User: The target is a caspase-2-like protein from Haliotis.

Target sequence: MEAVHRDILRKNHSCLVQAIKHVEEVVDKLVQFEVLTIFMKAEIIEKPRTFFDRVRALLDTLPRRGPQAYTLFCKALEECGEIQAMTLLGLETEYPHGHDDLGGYLCMDSIPLRPRTQFKSGSIPFSLGLCR

Starting nanobody, numbered sequentially like the target: QVQLQESGGGLVQAGGSLRLSCAASGTNLEFSISGWYRQAPGKERELVASIFLSGNTKYADSVKGRFTISRDNAKNTVYLQMNSLKPEDTAVYYCAVRDISSGNYYGRYNYWGQGTQVTVSS

Backbone model:
């Protein structure tokens, strides 16, 4: 995996854990794309006890899966309809209209943009607006 | 080096059809988000159609049902089939490619063709 793609996954790790809704479907696509083996699927899906730990296991495995792993992960997100994850990675929008400094980083550190506990942070969504 | 070569533009009567082609080199369109933009005189450049990594498509409302974007991964080429052309479709049409597999941080860079003129006469 290219260093820039590893960096994107690292910086968005916590937000991707919250955003991915269908981790087993995403893993199945990545097996189909030959990014993951059936053995790796078993380790990602069957060994972790929680849904979020399955997503973490996936995200921790991808950086080691060759130069196309990030692009095929993005394709898998699209095919599985993972809208929130695609938005975080800048994959759902048309071509950028000439913007800007924050360039595709939508996740602010370890605090989720949209908390599953309905935590309110009125300033966080500004990242989506500032990248226009 | 990424190069986008557009072809298929020209003069056509209203109600006619054209097929634009954008042949790419130095990038793999299978791992890119591709699209067509247009710019009419005195207007801002606008998105016409997009094709995404999975082959899903999106269209501007003004062309929906008349235009079709497609991608041939074997030829590394994206197409725009333009049917039922109207005088208001007159513009310079640009191919644009966002290569997701490239080392470009944040995917900020689109590669652009030089444009091809489409003129629709009434």
């Amino acid at each position: 995996m290219e260093a820039v793609h590893r960096d994107i996954l690292r910086k968005n790790h916590s937000c991707l854990v919250q955003a991915i809704k269908h981790v087993e479907e995403v893993v199945d696509k990545l097996v189909q794309f030959e990014v993951l083996t059936i053995f790796m699927k078993a380790e990602i899906i069957e060994k972790p006890r929680t849904f979020f730990d399955r997503v973490r296991a996936l995200l921790d495995t991808l950086p080691r899966r060759g130069p196309q792993a990030y692009t095929l992960f993005c394709k898998a997100l699209e095919e599985c309809g993972e809208i929130q994850a695609m938005t975080l990675l800048g994959l759902e929008t048309e071509y950028p209209h000439g913007h800007d400094d924050l360039g595709g980083y939508l996740c602010m550190d370890s605090i989720p943009l949209r908390p599953r506990t309905q935590f309110k942070s009125g300033s966080i969504p500004f990242s989506l607006g500032l990248c226009r | 080096q990424v190069q986008l070569q557009e072809s298929g533009g020209g003069l056509v009567q209203a109600g006619g059809s054209l097929r634009l082609s954008c042949a790419a080199s130095g990038t793999n369109l299978e791992f890119s988000i591709s699209g067509w933009y247009r710019q009419a005189p005195g207007k801002e450049r606008e998105l016409v159609a997009s094709i995404f990594l999975s082959g899903n498509t999106k269209y501007a409302d003004s062309v929906k049902g008349r235009f079709t974007i497609s991608r041939d991964n074997a030829k590394n080429t994206v197409y725009l089939q333009m049917n039922s052309l109207k005088p208001e479709d007159t513009a310079v049409y640009y191919c644009a490619v966002r290569d997701i597999s490239s080392g470009n941080y944040y995917g900020r860079y689109n590669y652009w063709g030089q444009g091809t003129q489409v003129t629709v006469s009434s």

Reply: All structures and binding outcomes here are computer predictions, not measurements.

User: What does the binder mutation N56P do?

Reply: N56, in CDR2, only grazes target E78. Predicted binding is weaker with proline. It rests against E78, and the binder shifts, bringing its I33 onto target L91. Proline may restrict the loop unfavorably despite these added contacts.

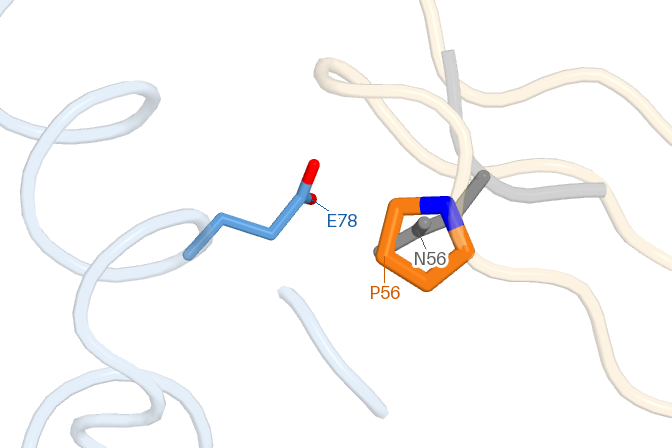
N56P beside target E78, with the old side chain gray, the new one orange and target residues blue. The close-ups each come from a single predicted structure, whose polar contacts are dashed; the discussion ignores those that don't recur across predictions.

User: What about I100L with Y105L?

Reply: In CDR3, I100 touches target T71 and hydrogen-bonds through its backbone to H5, while binder Y105 meets target I8. The predicted effect is negative. L100 keeps the bond but trades T71 for L91, and L105 contacts target V4, H5 and I8. The shifted pose may fit less well, but neither mutation can be singled out.

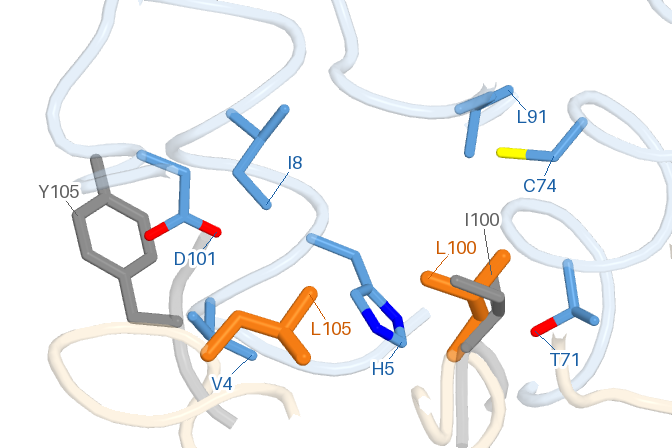
I100L and Y105L near target V4, H5, I8, T71 and L91.

User: And I100S?

Reply: This replaces the same isoleucine against target T71. Predicted binding is far weaker, and no reliable pose emerges. Small, polar serine probably cannot supply the hydrophobic packing.

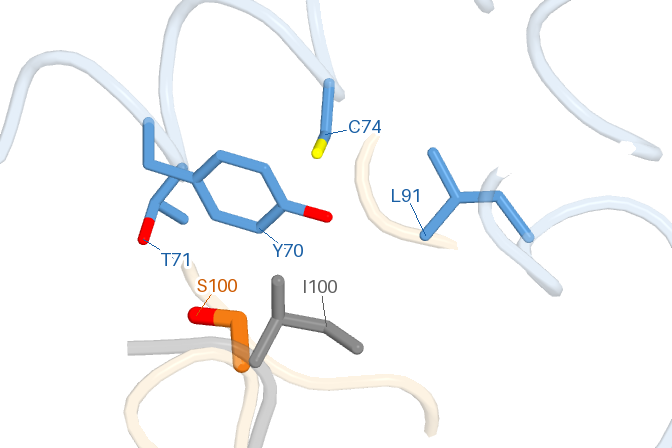
I100S overlaid on the earlier pose, near target Y70, T71, C74 and L91.

User: How does R108P fare?

Reply: R108, in CDR3, lies against target G103. The variant has weaker predicted binding. Proline finds no lasting contact, and as the pose moves, binder Y106 loses target G104, although contacts form elsewhere. A stiffer backbone may misplace the loop.

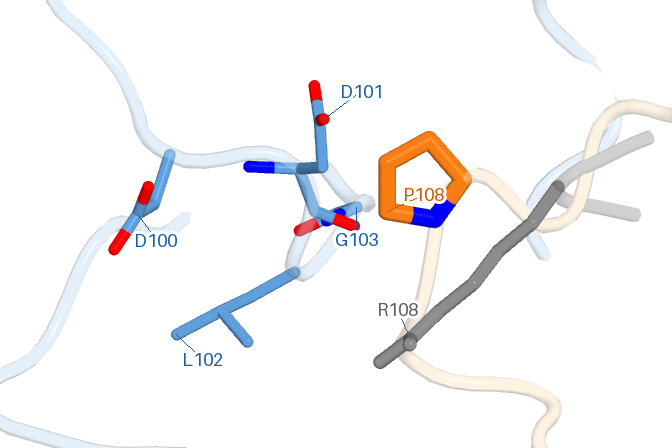
R108P beside target D100, D101, L102 and G103.

User: What happens with Y106W?

Reply: Y106, in CDR3, sits against target G103, G104 and Y105. Predicted binding is stronger, so this variant replaces the starting design as the incumbent. Tryptophan reaches target L89, G90, L102, G103, G104 and L106. The pose adjusts, adding contacts from binder I33, F52 and R98 to target L91, T93 and E92, respectively. That resettling may matter as much as the larger ring.

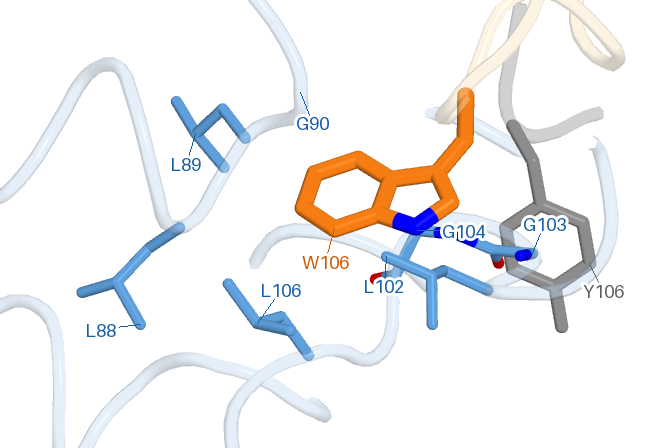
Y106W among target L89, G90, L102, G103, G104 and L106.

User: What about adding N56Y and Y105A?

Reply: Binder N56 skims target E78, while binder Y105 now nestles against target Y70, L89 and L91, hydrogen-bonding to the first two. Together the mutations weaken predicted binding. Y56 reaches target I124 and F126, but A105 holds no stable contact. Losing the tyrosine at 105 is a plausible cause, though it is not isolated.

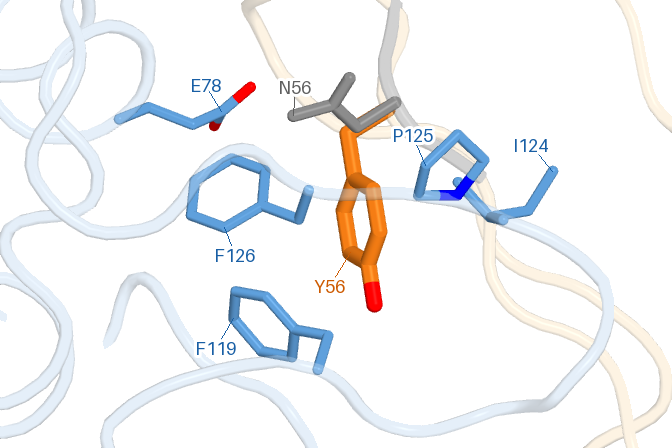
N56Y, with the old binder overlaid on the new pose, near target E78, I124 and F126.

User: And S50L with W106R?

Reply: S50, in CDR2, touches target T93, and W106 covers the patch around target L89 and G104. The predicted effect is strongly negative. Without a dependable pose, contacts cannot show which mutation is responsible.

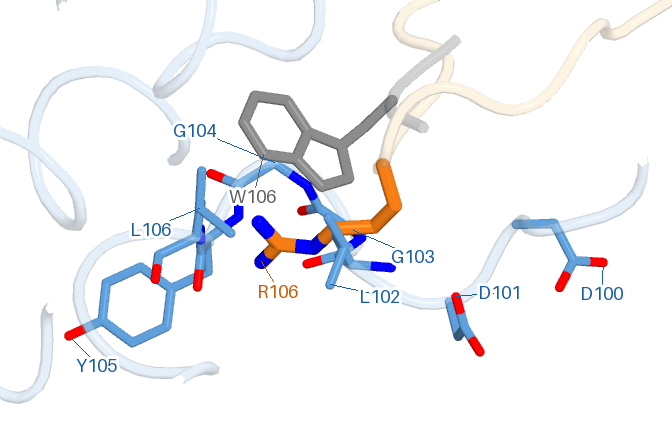
W106R overlaid on the earlier pose, near target D100 through L106.

User: What does S54H do?

Reply: S54, in CDR2, lies against E78 and E79 on a target helix, bonding to E78 through both backbone and hydroxyl. Histidine makes predicted binding much weaker, with no convincing placement of the binder. Its ring may be too bulky here.

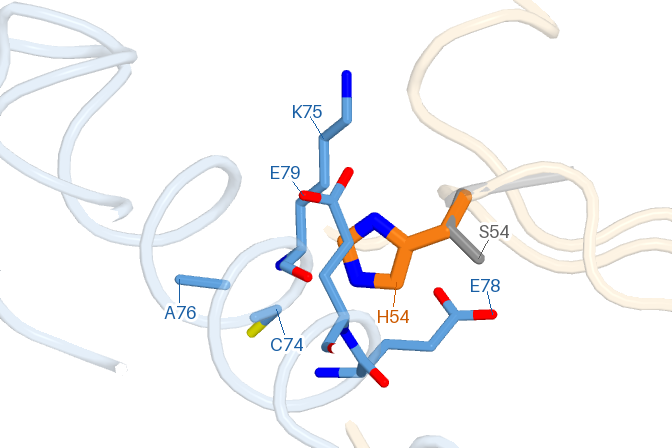
S54H overlaid on the earlier pose, near target K75, E78 and E79.

User: And S54Q?

Reply: This replaces the same serine against target E78 and E79. Again predicted binding is far weaker and the pose uncertain. Glutamine can hydrogen-bond too, so size is the likelier problem.

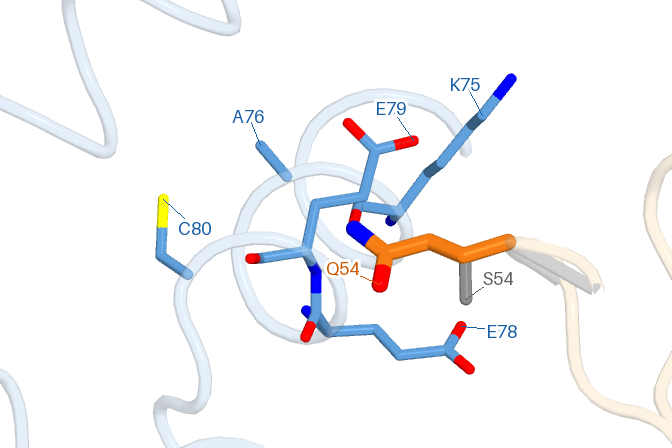
S54Q overlaid on the earlier pose, near target K75, E78 and E79.

User: How about I100D?

Reply: The incumbent's I100 contacts target Y70, T71, C74 and L91, with its backbone bonded to H5. The mutation has a large negative predicted effect and leaves no trustworthy pose. Burying a charge in this largely nonpolar patch is probably costly.

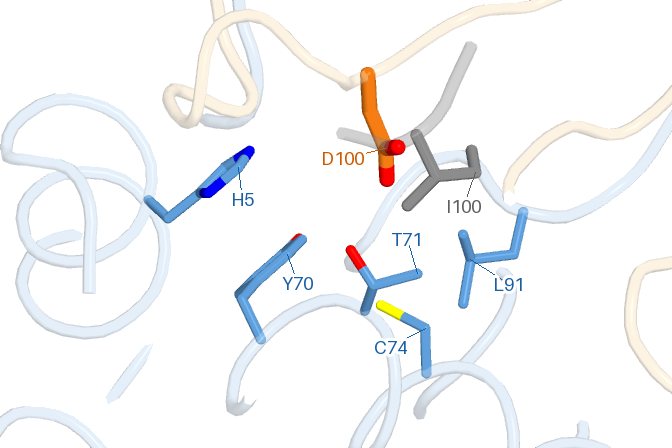
I100D overlaid on the earlier pose, near target H5, Y70, T71, C74 and L91.

User: What happens with S54A?

Reply: This removes the hydroxyl that bonds to target E78. The predicted effect is positive, and the incumbent now carries Y106W and S54A. Alanine keeps the backbone bond and the packing against E78 and E79, while binder N56 gains backbone and side-chain bonds to E78. Smallness seems to matter more than the hydroxyl, whose role N56 may take over.

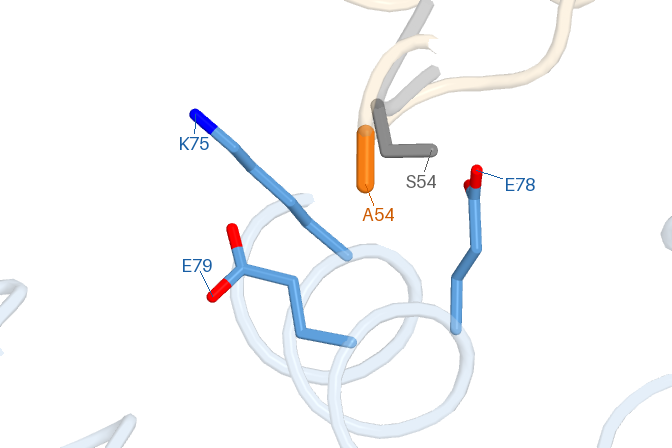
S54A beside target K75, E78 and E79.

User: And L53V next door?

Reply: L53 leans on target C74 and K75, and its backbone bonds to E78. With valine, predicted binding is weaker. The C74 contact disappears, binder A54 loses target E79, and binder I100 loses target T71. Valine is probably too short to seat the loop as well.

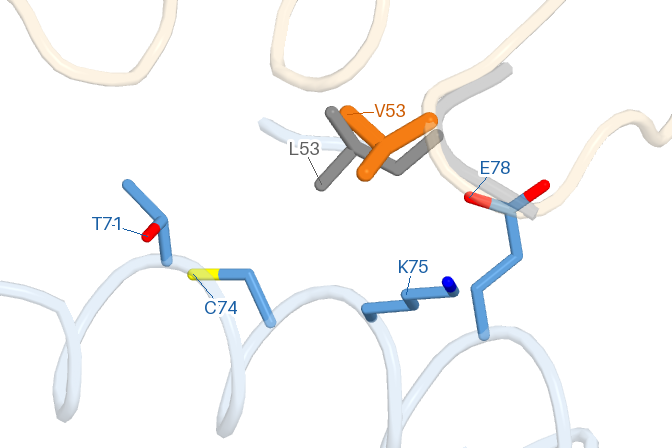
L53V near target T71, C74, K75 and E78.

User: What does W106R do alone?

Reply: W106 currently touches target L88, L89, G90, G104 and Y105. Predicted binding is essentially unchanged, so the incumbent keeps tryptophan. Arginine bonds to the target's L88 backbone and meets D101, perhaps offsetting the lost packing. This points to S50L as the problem in the earlier pair, although that variant lacks S54A.

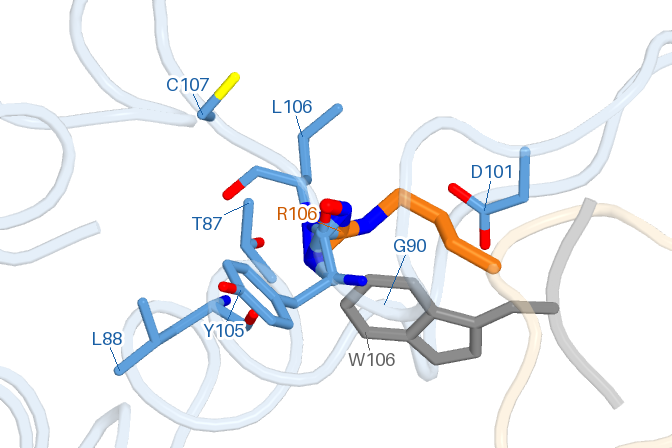
W106R near target L88, G90, D101 and Y105.

User: What about R98Q with N110Q?

Reply: In CDR3, R98 bonds to the target backbone at G90, E92 and E94, while N110 has no persistent contact. Predicted binding strengthens, and both mutations join the incumbent. Q98 keeps the G90 and E92 bonds, and Q110 remains unengaged. In the shifted pose, binder F52 meets target M86, binder G55 bonds to target E78, and binder K58 forms a salt bridge with target E92. These additions may explain the gain, but neither mutation earns separate credit.

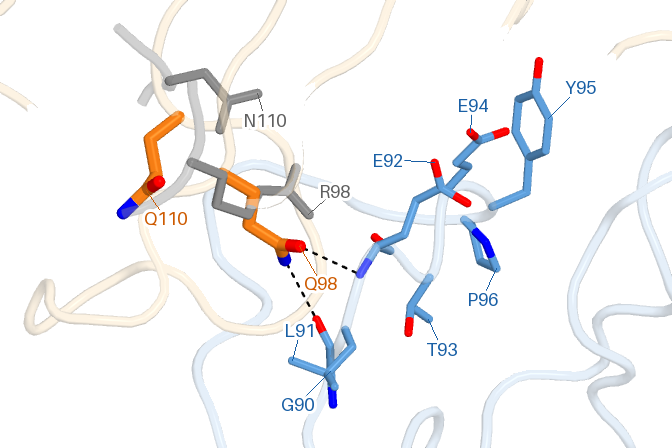
R98Q and N110Q beside target G90 through P96.

User: And G103Y with W106Y?

Reply: Binder G103, in CDR3, just brushes target V4, while W106 contacts target I8, L88, L89, G90, G103 and L106. The predicted effect is neutral, and the incumbent stands. Y103 still hardly reaches V4. Y106 retains much of the packing and bonds to the target backbone at L88, G104 and Y105, which may compensate for its smaller ring.

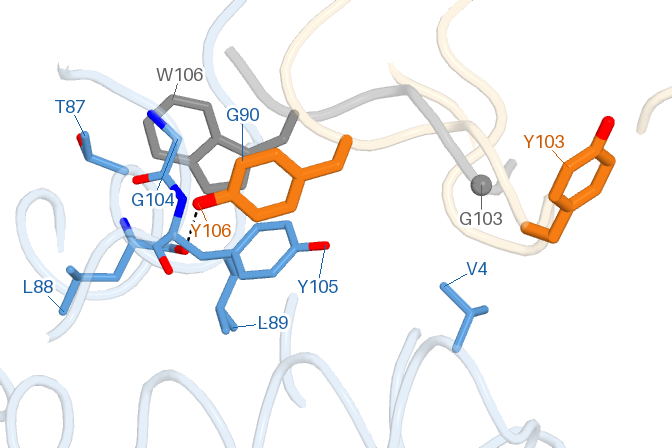
G103Y and W106Y near target V4, L88, G90, G104 and Y105.

User: How does A54S with Q98R fare?

Reply: A54 rests on target E78 and E79, and Q98 bonds to target G90 and E92. Restoring the original residues makes predicted binding far weaker. Each adds a hydrogen bond, but the pose moves: binder F52 loses target M86, and binder G55 and N56 lose their backbone bonds to E78. The loosened CDR2 may outweigh the local gains.

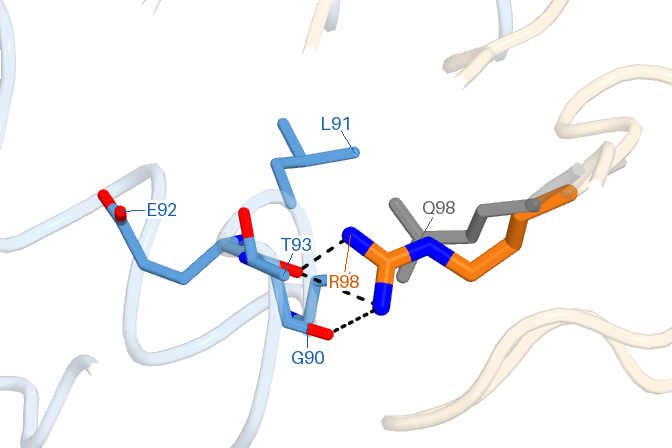
Q98R beside target G90, L91, E92 and T93.

User: What about F31L?

Reply: F31, in CDR1, touches target T71. Predicted binding stays about level, and the mutation is not kept. Leucine makes the same contact, suggesting the aromatic ring is dispensable.

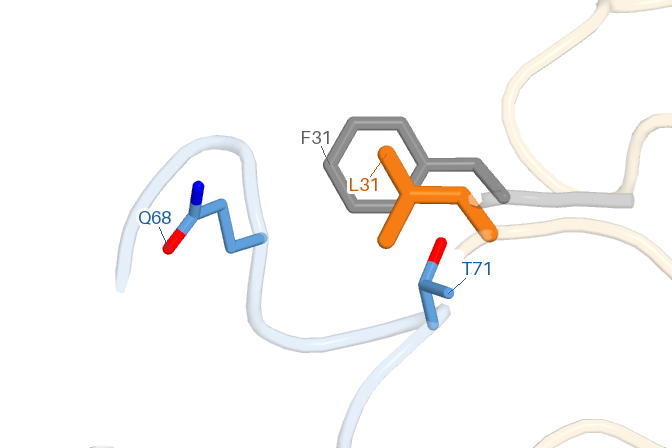
F31L near target Q68 and T71.

User: And G107F?

Reply: G107, in CDR3, shares a backbone-to-backbone hydrogen bond with target G90. The predicted effect is sharply negative. Phenylalanine finds no stable partner and the pose shifts, with binder Q98 losing target G90 and binder F52 losing target E78 and M86. Glycine probably permits a close approach or loop shape that a bulky residue cannot.

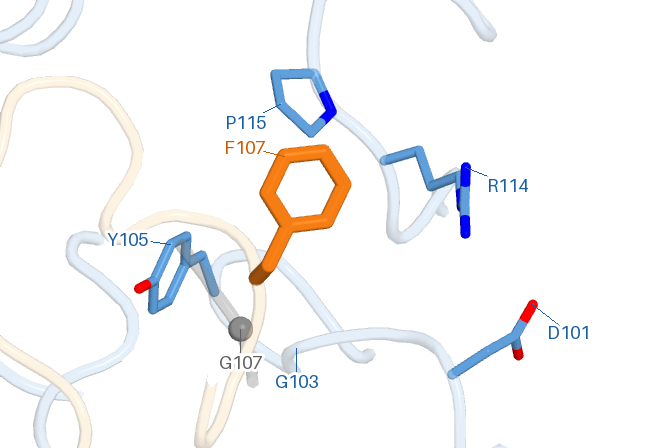
G107F, with the old binder overlaid on the new pose, near target D101, G103, Y105, R114 and P115.

User: Which design is best overall?

Reply: The incumbent with S54A, R98Q, Y106W and N110Q. Its predicted binding is far stronger than the starting design's, and its interface is modelled with confidence.

Final sequence: QVQLQESGGGLVQAGGSLRLSCAASGTNLEFSISGWYRQAPGKERELVASIFLAGNTKYADSVKGRFTISRDNAKNTVYLQMNSLKPEDTAVYYCAVQDISSGNYWGRYQYWGQGTQVTVSS

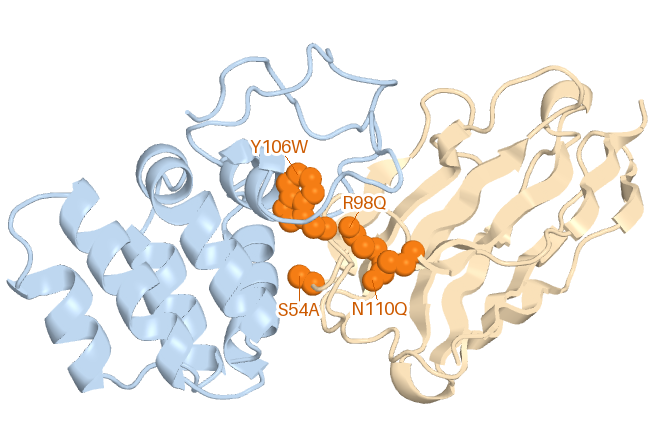
The final complex, with the target pale blue, the binder pale orange and the mutated side chains as orange spheres.

User: What does this target want from a binder?

Reply: The predictions favor a CDR2 fitted closely to the target helix around E78, with leucine at 53, a small alanine at 54, and hydrogen bonds from G55 and N56. In CDR3, they favor hydrophobic I100 and aromatic Y105 against target Y70 and nearby leucines. The target's G90 to E92 loop is held by binder Q98, G107 and positively charged K58. Position 106 gains from tryptophan initially, but later accepts other large side chains.

They disfavor bulk at 54 or 107, serine or aspartate at 100, a shorter side chain at 53, proline at 56 or 108, and probably leucine at 50.